The starting design was an antibody Fv set against the strands and loops of a peptidase S26 domain-containing protein from Pentapetalae. All structures and binding effects described here were computed, and none were measured.

Target sequence: MQVLGPSMLPTLNITGDVVLVEHLSHRIGKLGSGDLVLVRSPLDPNRTLTKRIVAMEGDRVTLSLDPTRSFSSRSLVVPKGHVWIQGDNLYVSRDSRHFGPLPYGLIEGKVFMRVWPPNSFGLLG

Starting design: VH: EVQLQQSGADLVKPGASVKLSCTASGFTSTKIDIHWVKQRPEQGLEWIGRILIQYIVVKYDPKFQGKATITTDTSSNTAYLQLSSLTSEDTAVYYCASTKKIPQREFAYWGQGTSVTVSS VL: DIQMTQSPASLSASVGETVTITCRASGNIDDDLAWYQQKQGKSPQLLVYSASNLADGVPSRFSGSGSGTQYSLKINSLQPEDFGSYYCQHTYGSVTTFGGGTKLEIK

Predicted starting complex, target first:
Amino acid sequence: MQVLGPSMLPTLNITGDVVLVEHLSHRIGKLGSGDLVLVRSPLDPNRTLTKRIVAMEGDRVTLSLDPTRSFSSRSLVVPKGHVWIQGDNLYVSRDSRHFGPLPYGLIEGKVFMRVWPPNSFGLLG
Amino acid sequence: EVQLQQSGADLVKPGASVKLSCTASGFTSTKIDIHWVKQRPEQGLEWIGRILIQYIVVKYDPKFQGKATITTDTSSNTAYLQLSSLTSEDTAVYYCASTKKIPQREFAYWGQGTSVTVSS
Amino acid sequence: DIQMTQSPASLSASVGETVTITCRASGNIDDDLAWYQQKQGKSPQLLVYSASNLADGVPSRFSGSGSGTQYSLKINSLQPEDFGSYYCQHTYGSVTTFGGGTKLEIK
Repeated sequence: MQVLGPSMLPTLNITGDVVLVEHLSHRIGKLGSGDLVLVRSPLDPNRTLTKRIVAMEGDRVTLSLDPTRSFSSRSLVVPKGHVWIQGDNLYVSRDSRHFGPLPYGLIEGKVFMRVWPPNSFGLLG
Repeated sequence: EVQLQQSGADLVKPGASVKLSCTASGFTSTKIDIHWVKQRPEQGLEWIGRILIQYIVVKYDPKFQGKATITTDTSSNTAYLQLSSLTSEDTAVYYCASTKKIPQREFAYWGQGTSVTVSS
Repeated sequence: DIQMTQSPASLSASVGETVTITCRASGNIDDDLAWYQQKQGKSPQLLVYSASNLADGVPSRFSGSGSGTQYSLKINSLQPEDFGSYYCQHTYGSVTTFGGGTKLEIK
């Protein structure tokens, strides 16, 4: 599977990395904070996103509501049946900071390895 | 070598607060989870909650909501446990513990424990 | 939330005996279970994770087994260093809980 765009920089390249996705862990409840996941976009059902799970249900997440005003923050508890996802790029990512908690059912798989480009081959995590 | 170094013993008055620390070192993972575990004298282990230091993400057992506050100083890989409105029930040894790597959940590493005594 | 019932609460045994400690979960925990040993005055130490996997450096006389809601820790041929307290822990879901513990004493 090819991943495009800036939202996972520096972890994944803008021009596309080829990654392996497994479809077992999300079905059996074996996902956790720190996992890279393939999700169905809640804003555009024709798009999939690659993001990182930051928080699971019941976790309290602290948010900066305005990244240019570092003193502006709030917290919320991730609701049951949801996860909190974020891109690794601090500046460019449309994720839970924009559309809120993601229903668990929109997770389609776990991204666990980069197989292209060859100089970046290896486990992702 | 992985280490979890905890702050020293504390003797405190009822109604006061105490803040315990746990500093992680030697981890190869960049994402560190610190769990807090309470053990009353001659009693078992109780999980209080945990923090994912780098994400500043916290989870509590409902029994400790309002009693315990877990915070972090990410620059020093230190987690803190603050206990408020202390009573004799809070007299215990408090351990910090960590997995080898998130999202693993078994506690491979343990601190030495911090004794808190609440004198009534 | 899932509750853990550990039994027995205390157990007396002689060096060389084989003992079994059990934990029952109030719901399926899908082998997300760990066992810990705690010697008097010391921190707990991980013995078993994922129900049956021995942690590094743990002697092969320890073994974990079980599935679903029923799990056991077996200690073959007890040694003097095995006496102490034992705890199970479920690691399923967002909250984790320890069993009540088993104190293993020399007879």

H: and L: mark the binder's heavy and light chains, and residues without a prefix belong to the target. Numbering is sequential along each chain.

CDR-H2 lay along a target strand, where H:V58 paired its backbone with R60. Around it, H:Y55 rested on V54, H:V57 on A55 and D59, and H:K59 on G58 and D59, while H:R50 formed a salt bridge with D59. In CDR-H1, H:K31 leaned against the similarly charged R52. In CDR-H3, H:I102 met G34 and H:P103 met G32, and in CDR-L1, L:D30 formed a salt bridge with K30.

## Round 1: H:Y55F and H:R105N

H:Y55F in CDR-H2, combined with H:R105N in CDR-H3, underperformed the starting design in silico. The tyrosine had rested on V54, whereas the arginine had only grazed L31. The variant could not be placed reliably, and neither mutation could be blamed alone. The starting design remained the template, the best design so far.

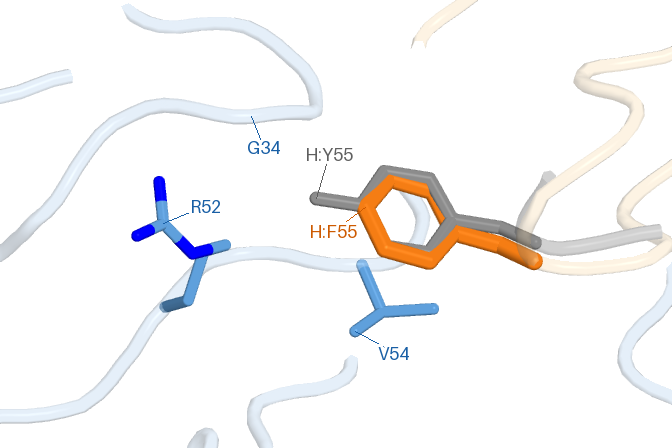
H:Y55F near G34, R52 and V54, with the old side chain gray, the new one orange and target residues blue. Dashes in these pictures mark polar contacts in a single prediction; some don't hold up in repeat predictions, and the text doesn't count them.

## Round 2: H:K31R

H:K31R was predicted to be strongly beneficial and entered the template. Like lysine, arginine lay against R52 despite their shared positive charge, but it added a hydrogen bond to the backbone of G125. Its longer reach and extra hydrogen-bond donors probably made that possible.

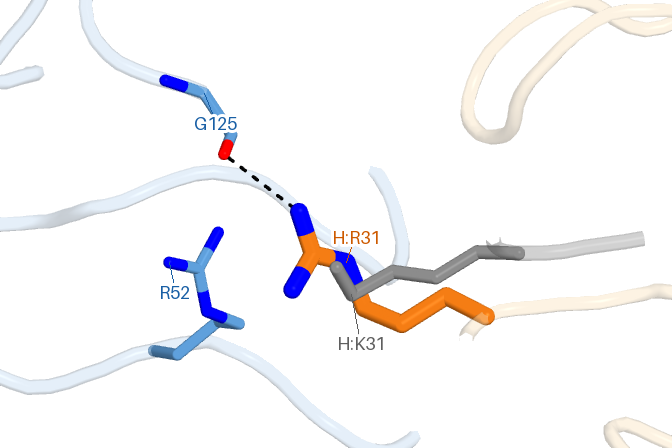
H:K31R beside R52 and G125.

## Round 3: H:Y55F

Made alone, H:Y55F underperformed the template by a wide margin in silico and was dropped. Phenylalanine kept the ring that had covered V54, yet no dependable pose emerged. The hydroxyl therefore seemed to matter, although the tyrosine's contacts did not reveal why.

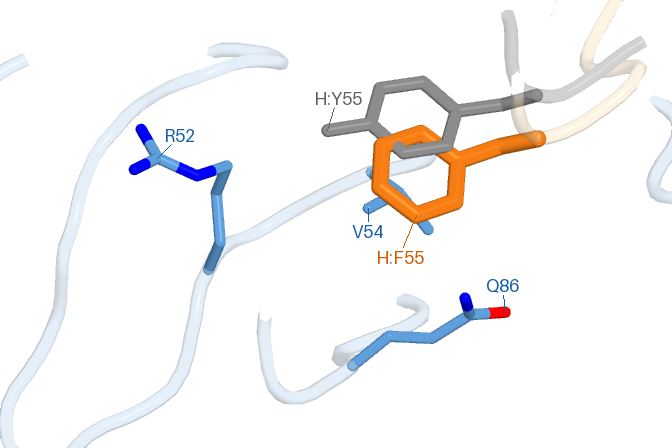
H:Y55F with R52, V54 and Q86.

## Round 4: L:D30E

The prediction for L:D30E was neutral, so aspartate stayed. Glutamate preserved the salt bridge with the loop residue K30, and elsewhere H:I102 gained contact with S33. The flexible lysine apparently accommodated either length of acid.

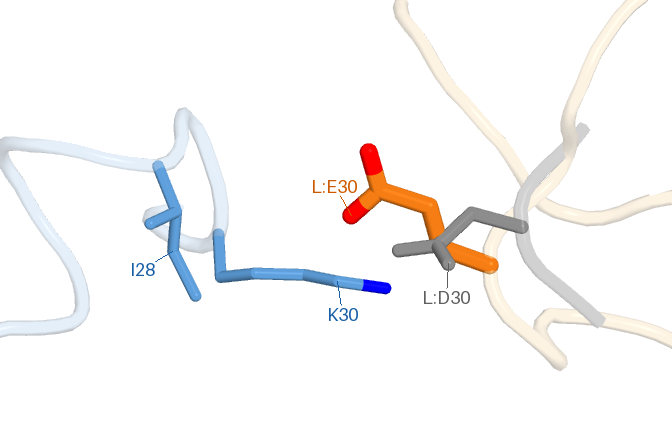
L:D30E beside I28 and K30.

## Round 5: H:V57I and H:V58T

Together, H:V57I and H:V58T were predicted to be strongly deleterious, and the template was unchanged. H:V57 had fitted against A55 and D59, next to the backbone pairing of H:V58 with R60. One mutation added bulk and the other a hydroxyl, but the variant had no reliable placement, and this round could not separate their effects.

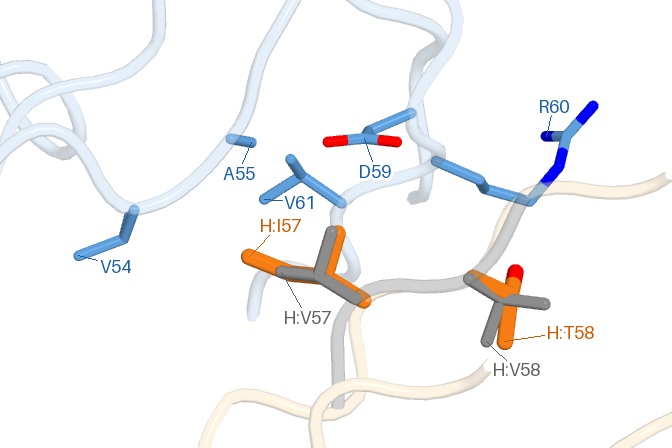
H:V57I and H:V58T with V54, A55, D59, R60 and V61.

## Round 6: H:V58T

H:V58T by itself outperformed the template in silico and was carried forward. The backbone bond with R60 persisted, H:I56 gained another with T62, and H:I102 came against S33. Threonine, beta-branched like valine, suits an extended backbone and may have encouraged the longer strand pairing. The previous loss thus pointed to H:V57I, alone or in combination, perhaps through crowding.

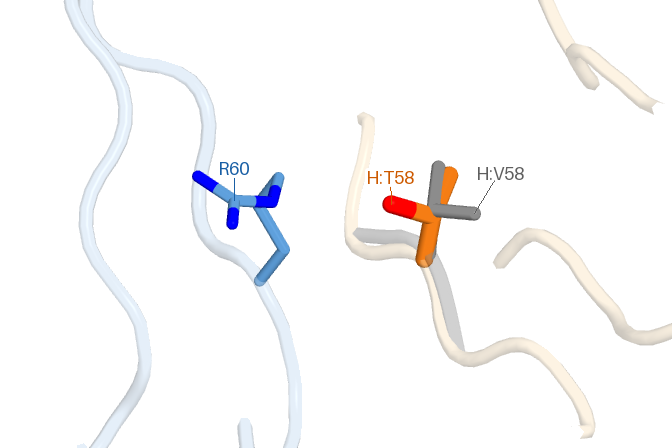
H:V58T next to R60.

## Round 7: H:R31K and H:I56L

The reversion H:R31K, paired with H:I56L in CDR-H2, was predicted to be deleterious and was discarded. Lysine stayed against R52 but lost the bond to G125. Leucine kept the backbone bond with T62 but no longer nestled against that residue. The first loss was consistent with round 2, while leucine's own effect remained unresolved.

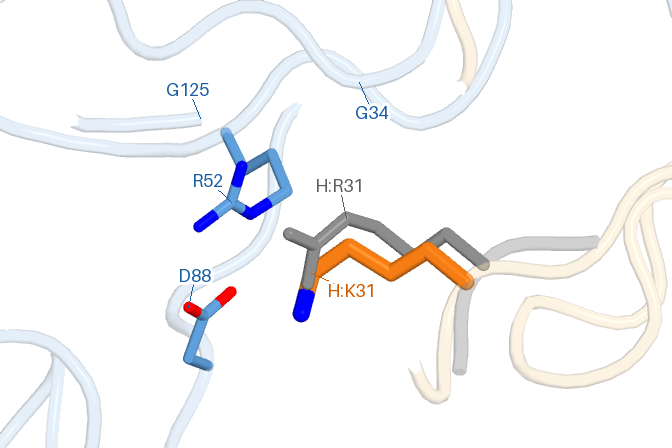
H:R31K with G34, R52, D88 and G125.

## Round 8: H:R31H

H:R31H greatly underperformed in silico, so arginine was retained. Histidine still touched R52 and removed the close approach of like charges, but the bond to G125 disappeared, as did the backbone bond between H:I56 and T62. Reaching G125 seemed to be worth more than relieving the repulsion.

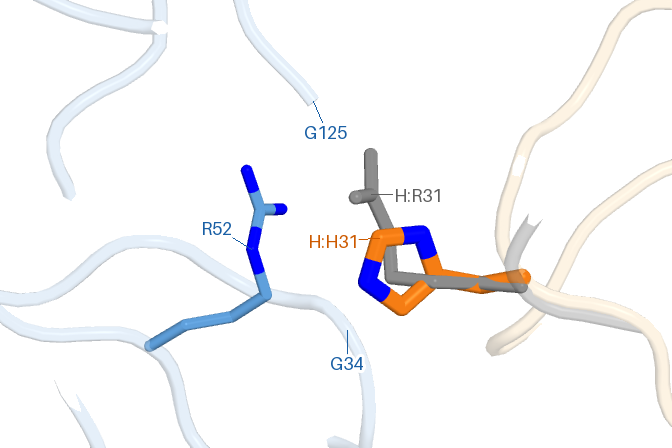
H:R31H among G34, R52 and G125.

## Round 9: H:T58A

For H:T58A the predicted effect was strongly deleterious, and threonine stayed. Its contact with R60 had used backbone atoms that alanine also has, yet the variant found no trustworthy pose. Since valine and threonine both supported the pairing, a beta-branched side chain probably helped hold this segment in a strand shape.

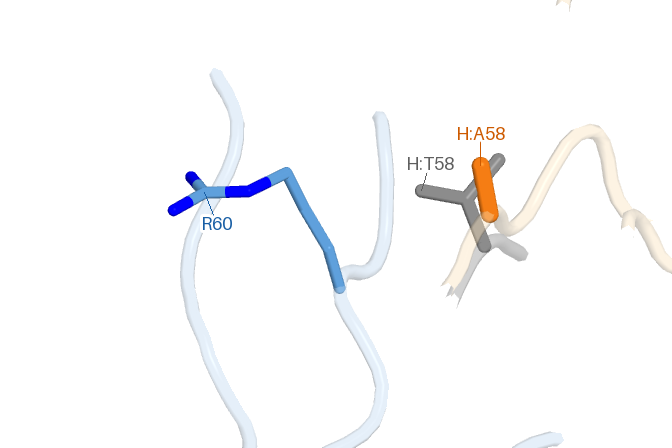
H:T58A near R60, with the variant laid onto the earlier design's pose.

## Round 10: L:D30Y and L:S94N

The combination of L:D30Y in CDR-L1 and L:S94N in CDR-L3 outperformed the template in silico and replaced it. Tyrosine traded the salt bridge for packing against K30 and the helix residue I28, plus a hydrogen bond from its backbone to K30. Where serine had merely brushed E57, asparagine lay against M56 and hydrogen-bonded to D59 and the E57 backbone, as suits an amide that can both donate and accept.

L:Y92 also settled onto G29 and K30 and bonded to the I28 backbone, while H:K59 lost a bond to the G58 backbone. The broader light-chain footprint plausibly explained the gain, but neither mutation could be credited alone.

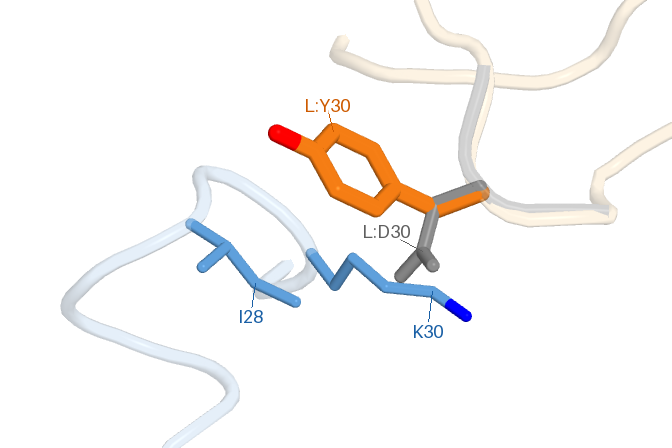
L:D30Y beside I28 and K30, with the old binder laid onto the new pose.

## Round 11: H:I102M

H:I102M in CDR-H3 was predicted to be neutral and was not kept. Isoleucine had sat against S33 and G34, whereas the more flexible methionine only skimmed them and G125. Close packing here apparently contributed little.

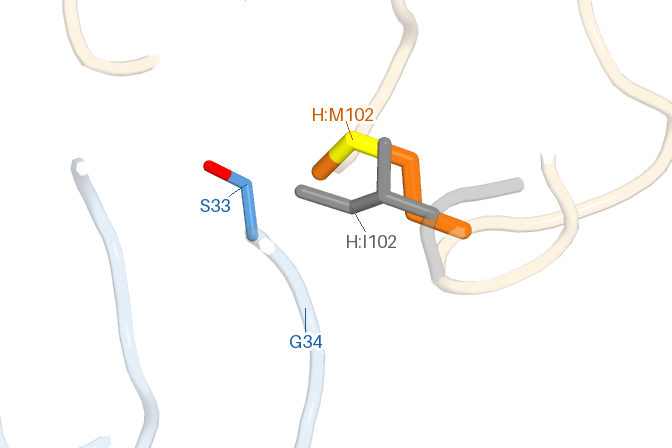
H:I102M beside S33 and G34.

## Round 12: H:Y55L and H:K59L

With H:Y55L and H:K59L in CDR-H2, the design underperformed heavily in silico and was set aside. The mutations removed the aromatic ring on V54 and a positive charge loosely facing E57, G58 and D59, and no credible pose remained. Round 3 made the loss of tyrosine a likely cause, though losing lysine near two acids may also have mattered.

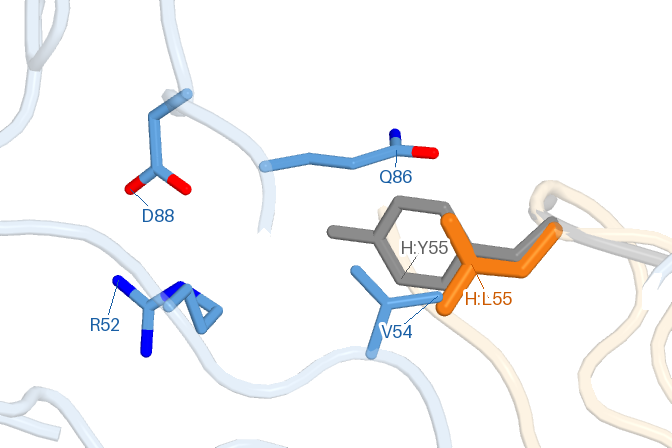
H:Y55L with R52, V54, Q86 and D88, the variant laid onto the earlier design's pose.

## Round 13: H:I102M and L:V95S

Pairing H:I102M with L:V95S in CDR-L3 gave a neutral prediction, leaving the template as it was. Methionine again made only glancing contact with S33 and G34, and neither L:V95 nor L:S95 engaged the target steadily. A new bond from H:R105 to the L31 backbone brought no evident net advantage.

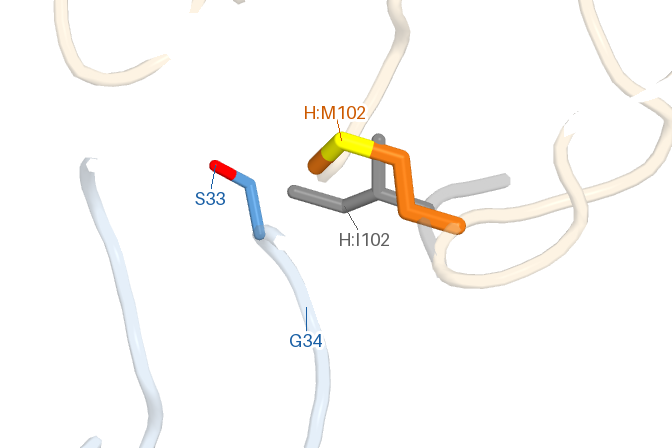
H:I102M shown with S33 and G34.

## Round 14: H:P103S

H:P103S in CDR-H3 roughly matched the template in silico, and proline stayed. The proline ring had touched G34, D35 and G125, while serine kept only G34. H:R31 also lost its bond to G125. The contacts did not explain why this cost so little, which cautioned against attributing arginine's advantage to that bond alone.

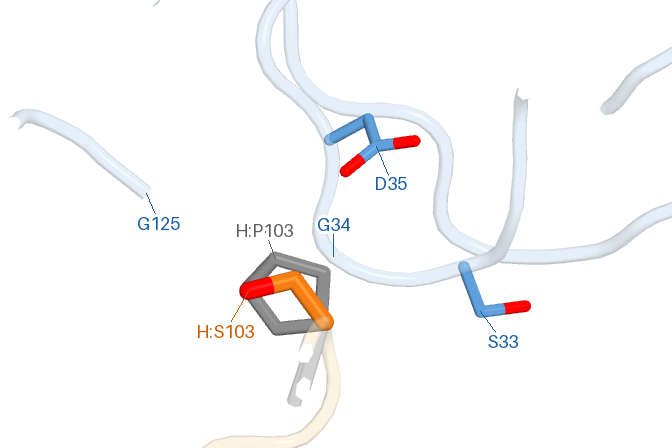
H:P103S with S33, G34, D35 and G125.

## Round 15: L:Y30R

L:Y30R was predicted to be neutral and was not adopted. Arginine preserved tyrosine's packing on I28 and K30 and its backbone bond to K30, and added a bond to the I28 backbone. Elsewhere, L:D32 came against K30 and H:R105 bonded to the L31 backbone. A long side chain could apparently stand in for the ring, even with a positive charge.

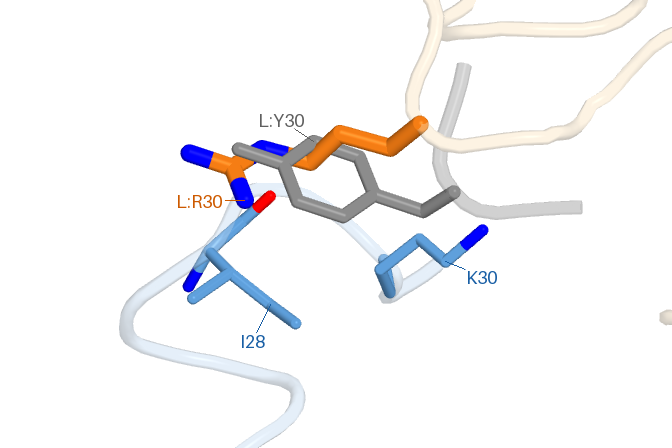
L:Y30R beside I28 and K30.

## The final design and what the target favored

The best design came from round 10 and carried H:K31R, H:V58T, L:D30Y and L:S94N. It far outperformed the starting design in silico, and its interface was predicted with moderate confidence.

Final design: VH: EVQLQQSGADLVKPGASVKLSCTASGFTSTRIDIHWVKQRPEQGLEWIGRILIQYIVTKYDPKFQGKATITTDTSSNTAYLQLSSLTSEDTAVYYCASTKKIPQREFAYWGQGTSVTVSS VL: DIQMTQSPASLSASVGETVTITCRASGNIYDDLAWYQQKQGKSPQLLVYSASNLADGVPSRFSGSGSGTQYSLKINSLQPEDFGSYYCQHTYGNVTTFGGGTKLEIK

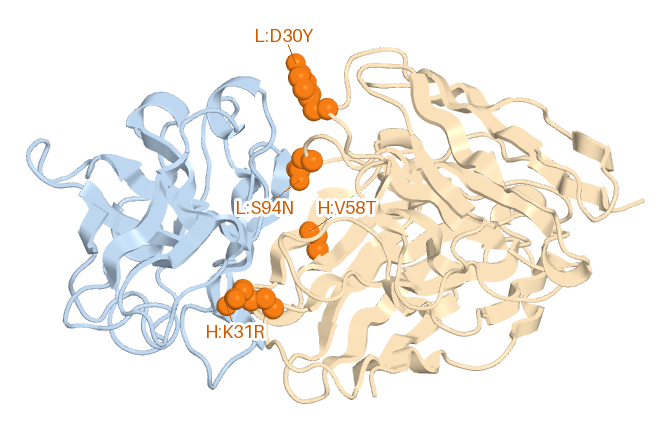
The whole final complex, with the target pale blue, the binder pale orange and side chains that differ from the start as orange spheres.

The predictions favored a binder anchored by CDR-H2 along the target's strands: tyrosine at H:55 over V54, valine at H:57 against A55, D59 and V61, and a beta-branched residue, preferably threonine, at H:58 opposite R60. At H:31, arginine was preferred despite the nearby R52. Salt bridges from H:R50 to D59 and from L:D32 to K30 were present but never tested by mutation.

On the light chain, the predictions favored a large side chain at L:30, tyrosine or arginine, over I28 and K30, together with asparagine at L:94 facing M56, E57 and D59. H:102, H:103 and L:95 tolerated the mutations tried. The changes to avoid, by these predictions, were removing the hydroxyl of H:Y55, trimming H:58 to alanine, shortening H:R31 and, probably, enlarging H:V57.